# Designing a minibinder for an alcohol dehydrogenase-like domain

The target is an alcohol dehydrogenase-like N-terminal domain-containing protein from Boletales.

Target sequence: MTRMRAVLIKGGHGPIENLYIGEADKPIPKKGQVLVKIIAFGLNRMDIFQRQGGYPVPPGASSILGVEFSGCVAELGEGVTRWAVGDEVFGLAGGGAYAEFINCEEGLLMKKPGHLSWVEAASIPENYLTGE

Starting binder sequence: PRIYRFNLGGRTIEFVIRSDDDDDDRVIVEVEDVPLTDENLRSVMSLIEESEDDLTIGVSLESDKLRLVALR

A model of the two together, with the target as the first chain:
């Protein structure tokens, strides 16, 4: 069982004091998924609402916060054809980006532009970068 | 213009967001060598919570240090 660092919430939700850096199981990519080694993730106002318990976690999504990230493809799940290990990517997910690794559907990844830093790619909304 | 000041890892971080020019709304402030601690992470999240602007901040866990970019 491989572990990774992640930003966790004591009690699963609550005030900012409940946030801490801890350990969670490293995800294993399923069919159609890509495991990404996260280099950077975005923090935004929607994460605050989720931390406070403002809406349910989507089915199949991680309980770890964060929906925006950038990083490198580390592992391919069964049937993935659009990506290769080592590809530099950014993407959106239903959660799980506050961590060292994230599973992401192959269709929600985009090639990271070479001119953006990792933190820039993780913090720019998807629609701003659509078509690149 | 709105000026943001906060302490992070013992350093004062300052940046300015102009409200009257969309091309100048994007602000990139890169802060390195800030220890990756619960307290520093909470400080960054508090900035987003307290801001009147709709900020997005990029964070990296890779090197046991925070690296920030602030975008509007």

Every structure and binding effect described here is a computational prediction, not a measurement.

## The strand pairing and its neighbors

Step 1 makes two swaps in the binder, V to F at position 59 and K to T at position 65. The predicted outcome is improved engagement of the target. Position 59, in the fourth strand, keeps its backbone hydrogen bonding and side-chain contact with target F41 but leaves target L43, which binder I57 now touches. Binder L61 gains backbone pairing with target I39, while T65 only grazes target V119. Better strand pairing may explain the gain, though neither swap can be credited alone. Both enter the working design.

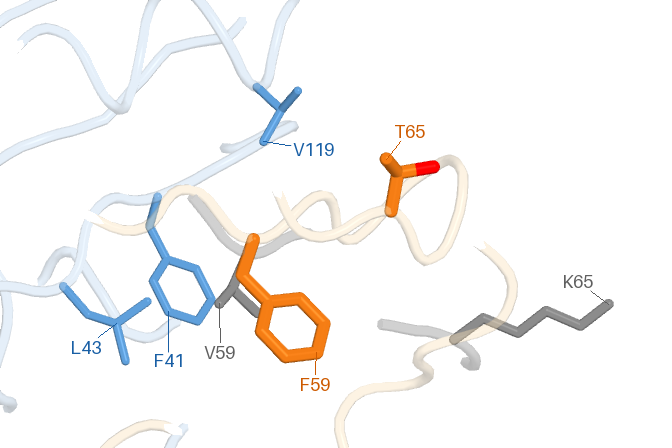
V to F at 59 and K to T at 65 near target F41, L43 and V119, with old side chains gray, new ones orange and target residues blue. These views use one predicted model apiece and draw its polar contacts as dashes; the discussion ignores those that don't recur across predictions.

Step 2 swaps F to H at position 59. Should the binder carry it, predicted affinity holds steady. Histidine keeps the backbone pairing and contact with target F41, so a more polar ring appears tolerable. F59 stays.

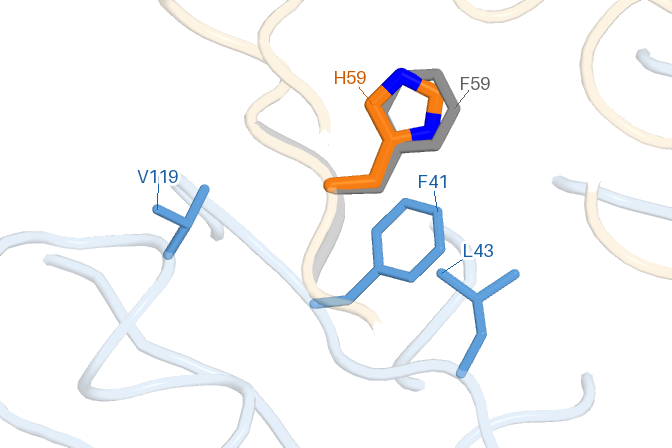
F to H at 59, near target F41, L43 and V119.

Step 3 swaps L to I at position 36 and R to N at position 67. The pair is expected to lower affinity. Either residue at loop position 36 touches target I21. In the fifth strand, R67 lies against target V119 and E120 and hydrogen-bonds to S123, whereas the shorter asparagine reaches only V119. Lost reach or the altered shape at 36 could be responsible. Neither swap is kept.

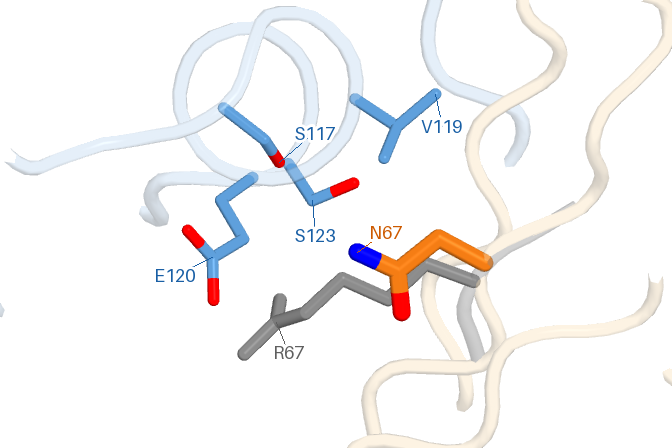
R to N at 67, near target V119, E120 and S123.

Step 4 changes the binder from T to S at position 56. What follows for predicted binding is no net effect. Threonine rests against target S123, while serine hydrogen-bonds to that residue's backbone, perhaps an even trade. T56 stays.

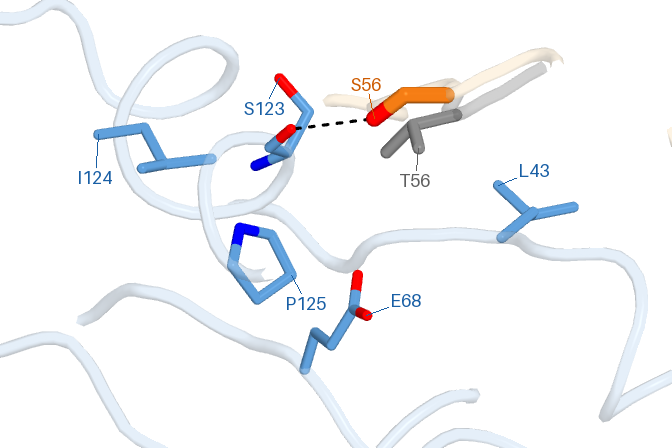
T to S at 56, near target L43, S123 and P125.

## The helix face

Step 5 swaps M to Q at position 45, a change likely to benefit binding. In the binder's first helix, methionine touches target I16, L19 and I48. Glutamine retains the L19 and I48 contacts and adds hydrogen bonds to target R51 and Y98. Its amide probably satisfies polar groups bordering this hydrophobic patch. Q45 joins the working design.

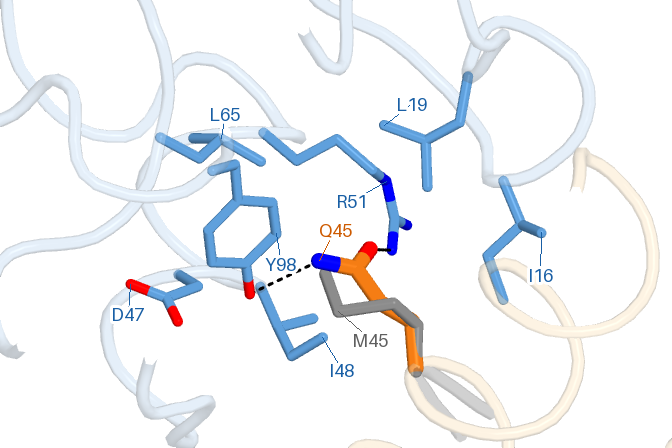
M to Q at 45, among target I16, L19, I48, R51 and Y98.

## The fourth strand and flanking loops

Step 6 swaps D to I at position 54 and S to R at position 60. The predicted outcome is a large loss of engagement. Isoleucine cannot form the salt bridge that D54 makes with target R45. Arginine presses against target I39 and W118, where serine makes only glancing contacts, and binder E62 loses touch with I39. Crowding at 60 or a hydrophobic group beside target R45 may be costly. Both swaps are dropped.

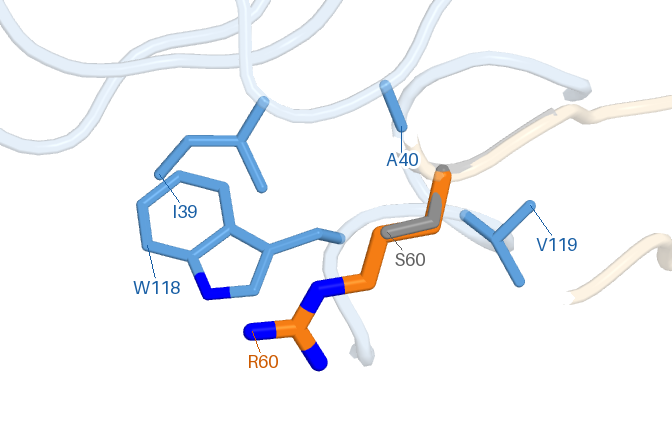
S to R at 60, near target I39, A40, W118 and V119.

Step 7 swaps L to V at position 36. With it, predicted affinity falls. The shorter valine scarcely reaches target I21, and binder L41 shifts its contacts from target L19 and Y98 to I21 and F41. This loop position seems to need leucine's reach, so L36 stays.

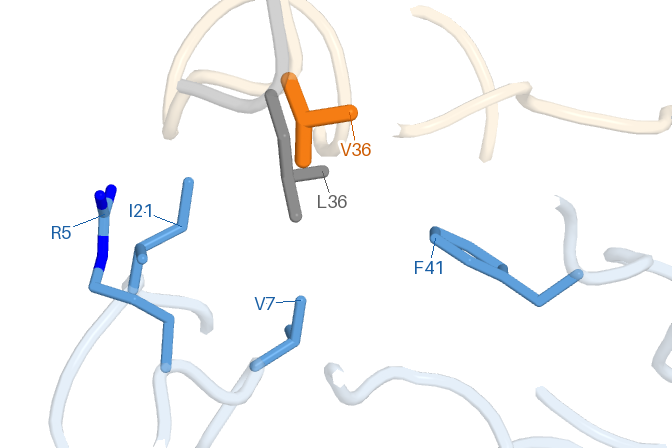
L to V at 36, near target V7, I21 and F41.

Step 8 swaps T to S at position 56 and E to P at position 62. Together they are expected to lower affinity sharply. Serine now only brushes target S123, and proline touches target I39 as glutamate does, so the contacts explain little. Since S56 alone is neutral, suspicion falls on proline or the combination. Proline's rigid backbone could distort the loop beside the strand pairing. Neither swap is kept.

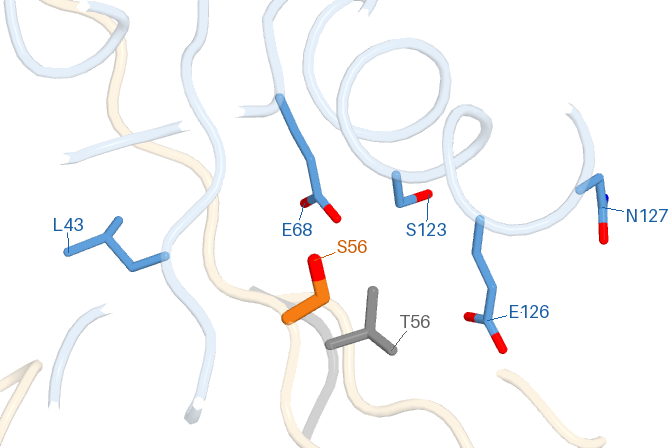
T to S at 56, near target L43, E68 and S123.

## Charged contacts and hydrophobic packing

Step 9 swaps E to D at position 49 and D to E at position 54. No net effect on binding is predicted. At the helix end, D49 gives up a salt bridge with target R51 and a hydrogen bond to Q52, but keeps touching target I48 and gains a backbone hydrogen bond to R45. E54 loses the salt bridge with target R45. These bridges appear dispensable, suggesting that a broken bridge alone does not explain step 6. The working design is unchanged.

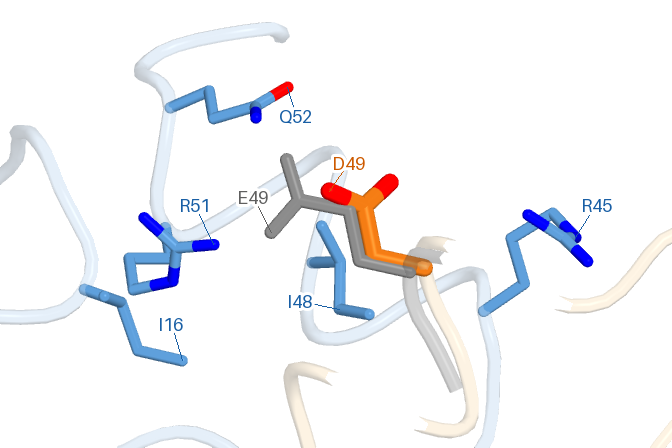
E to D at 49, near target R45, I48, R51 and Q52.

Step 10 swaps D to S at position 38, F to M at 59, E to L at 62 and R to L at 67. The set is likely neutral for binding. S38 loses target Y20 but still hydrogen-bonds to the I21 backbone. M59 touches target F41 and L43, and L62 retains target I39. L67 lies against target V119 and E120 without arginine's salt bridge, hinting that coverage matters more than charge there. None is adopted.

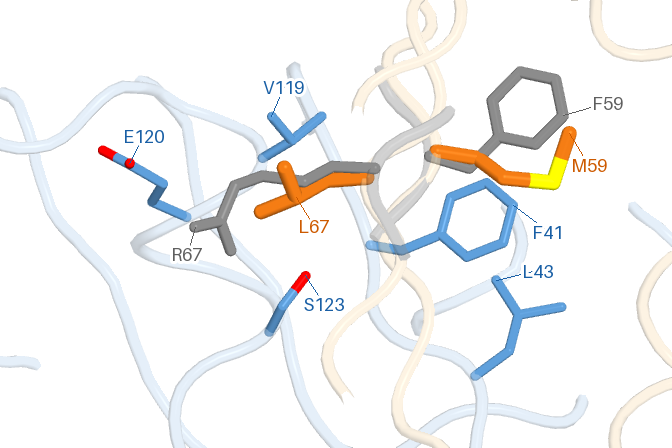
F to M at 59 and R to L at 67, near target F41, L43, V119 and E120.

Step 11 swaps D to S at position 38, L to S at 41, F to L at 59 and R to I at 67. The predicted outcome is a loss. S38 behaves as before, and L59 preserves the pairing with target F41. However, S41 keeps only target V7, losing L19 and Y98, and I67 loses target E120. Thinner packing at either site is a plausible cause. All are discarded.

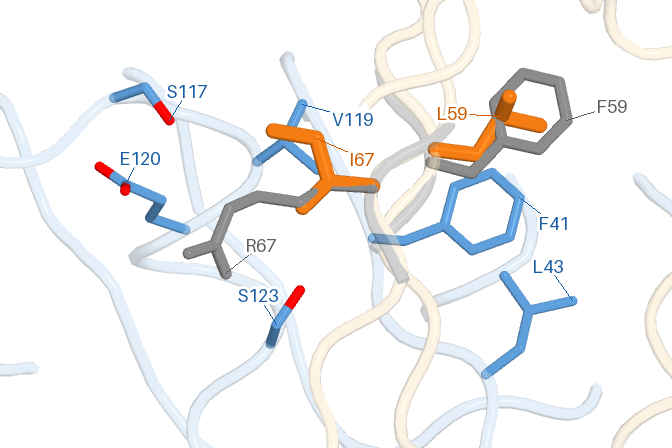
F to L at 59 and R to I at 67, near target F41, V119 and E120.

## Around target L43

Step 12 swaps I to L at position 48. Predicted affinity holds steady. Both isomers nestle against target L43, N44 and I48, and leucine exchanges packing against target R45 for a backbone hydrogen bond. Either shape seems to fit, and the binder keeps isoleucine.

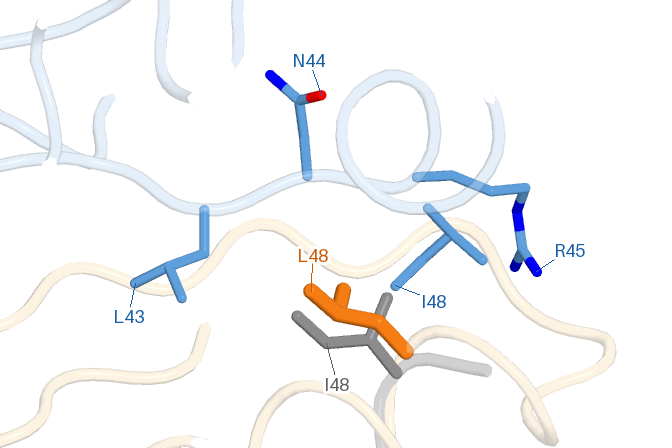
I to L at 48, near target L43, N44, R45 and I48.

Step 13 swaps L to I at position 41, S to R at 46, I to L at 48 and L to I at 55. These are expected to raise affinity. I41 holds target V7 and Y98 but releases L19. R46 lies against target I16, which serine hardly reaches. L48 repeats its step 12 contacts, and I55 skims target L43 and N44. Added coverage of I16 may help, but only L48 has been tried alone, without effect. All four enter the working design.

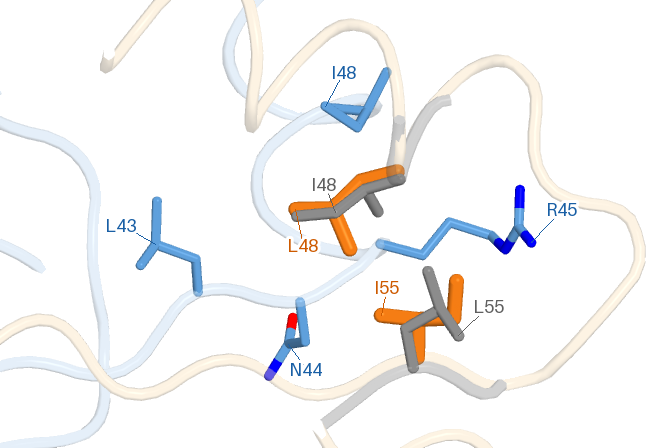
I to L at 48 and L to I at 55, near target L43, N44, R45 and I48.

Step 14 swaps E to R at position 52 and T to L at position 56. Impaired binding is the predicted result. R52 loses glutamate's faint contact with target R45, and L56 touches target P125 instead of S123. Charge repulsion or excess bulk at 56 could contribute. Both are dropped.

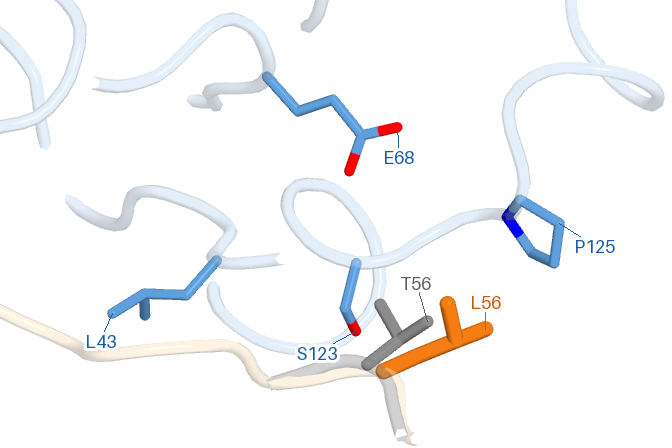
T to L at 56, near target L43, S123 and P125.

Step 15 swaps V to L at position 44 and S to N at position 60. The pair is likely beneficial for binding. Leucine retains valine's contact with target L43, while asparagine settles against target I39 without arginine's contact with W118. Modestly larger side chains may fill these spaces better, although some contacts elsewhere disappear and the swaps' contributions cannot be separated. Both join the working design.

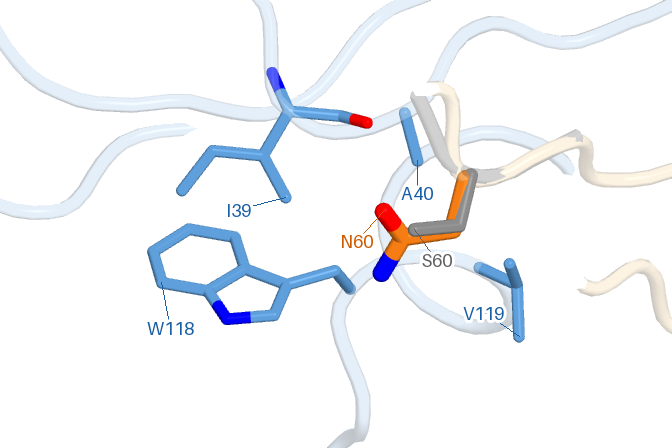
S to N at 60, near target I39, A40, W118 and V119.

## The edges of the interface

Step 16 swaps L to F at position 36. The prediction is no change in engagement. The ring extends beyond target I21 to R5, V7 and F41, but binder I41 loses target Y98 and binder R42 loses a hydrogen bond to target E17. Gains and losses may cancel. L36 stays.

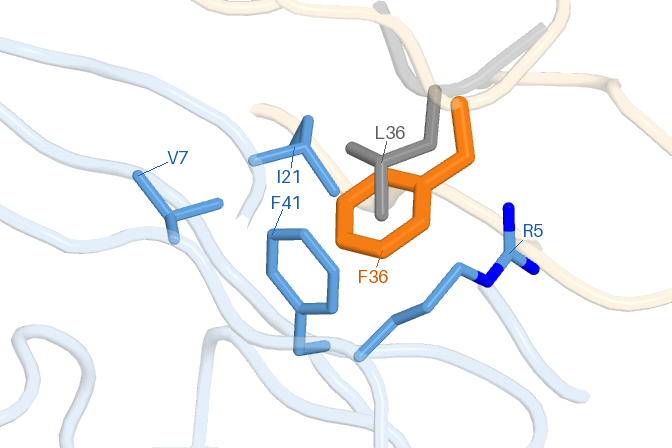
L to F at 36, near target R5, V7, I21 and F41.

Step 17 swaps R to A at position 26 and E to K at position 52. Predicted affinity again holds steady. Loop position 26 makes no lasting target contact, and K52, like glutamate, only brushes target R45. Tolerance of lysine weakens charge repulsion as the explanation for step 14. Neither swap is kept.

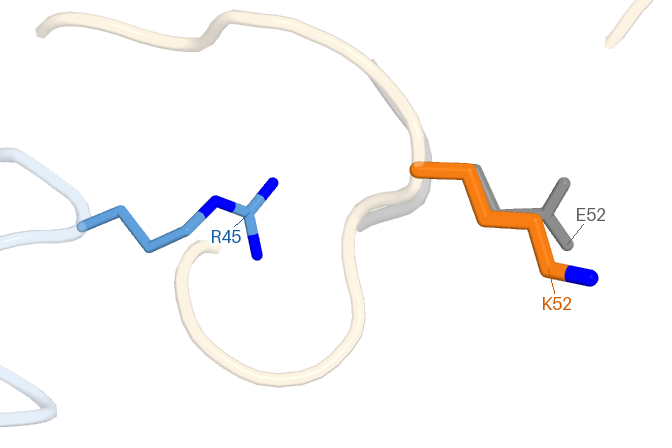
E to K at 52, beside target R45.

Step 18 swaps L to F at position 36 and G to A at position 58. The pair is expected to leave affinity intact. F36 repeats its broader contacts, and alanine's methyl group meets target V119 and A122. Binder I41 again loses target Y98, and binder R67 loses its salt bridge, possibly offsetting these gains. Neither is adopted.

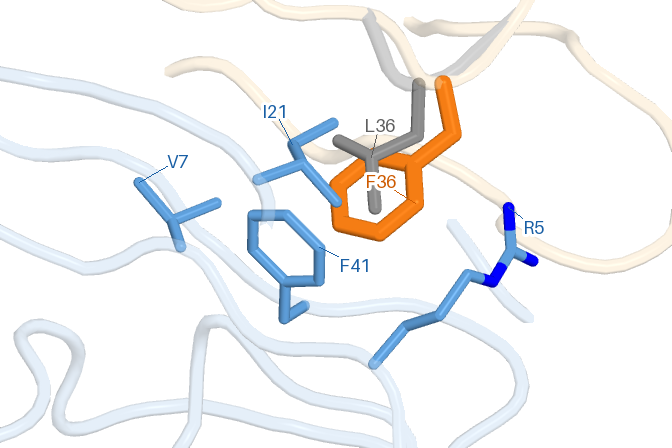
L to F at 36, near target R5, V7, I21 and F41.

## What the target wants

The best design comes from step 15 and carries I41, L44, Q45, R46, L48, I55, F59, N60 and T65. It is predicted to bind far better than the starting binder, with a confidently modelled interface.

Final binder sequence: PRIYRFNLGGRTIEFVIRSDDDDDDRVIVEVEDVPLTDENIRSLQRLLEESEDDITIGFNLESDTLRLVALR

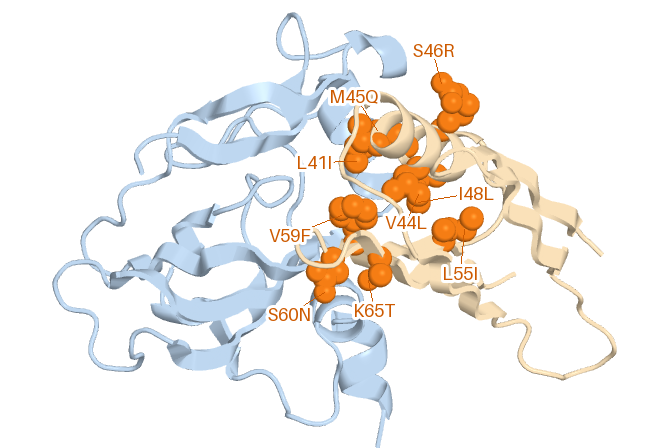
The final complex, with the target pale blue, the binder pale orange and side chains that differ from the start shown as orange spheres.

The predictions favor a binder strand whose positions 57, 59 and 61 pair by backbone hydrogen bonds with target L43, F41 and I39. Position 59 accepts several side chains, while the best design has a modest polar residue at 60. Alongside, the helix should offer hydrophobic residues at 41, 44 and 48 to target V7, Y98, L43 and I48, with arginines at 42 and 46 covering target I16. The clearest single preference is glutamine at 45, which combines packing with hydrogen bonds to target R51 and Y98. At the edges, leucine or phenylalanine at 36 reaches target I21, and arginine or leucine at 67 spans target V119 and E120.

The predictions disfavor valine at 36. Less certainly, because these swaps come in groups, they warn against proline at 62, arginine at 60, isoleucine at 54, leucine at 56, serine at 41 and side chains at 67 that miss target E120. Individual salt bridges appear less important than preserving the strand pairing and the packing around it.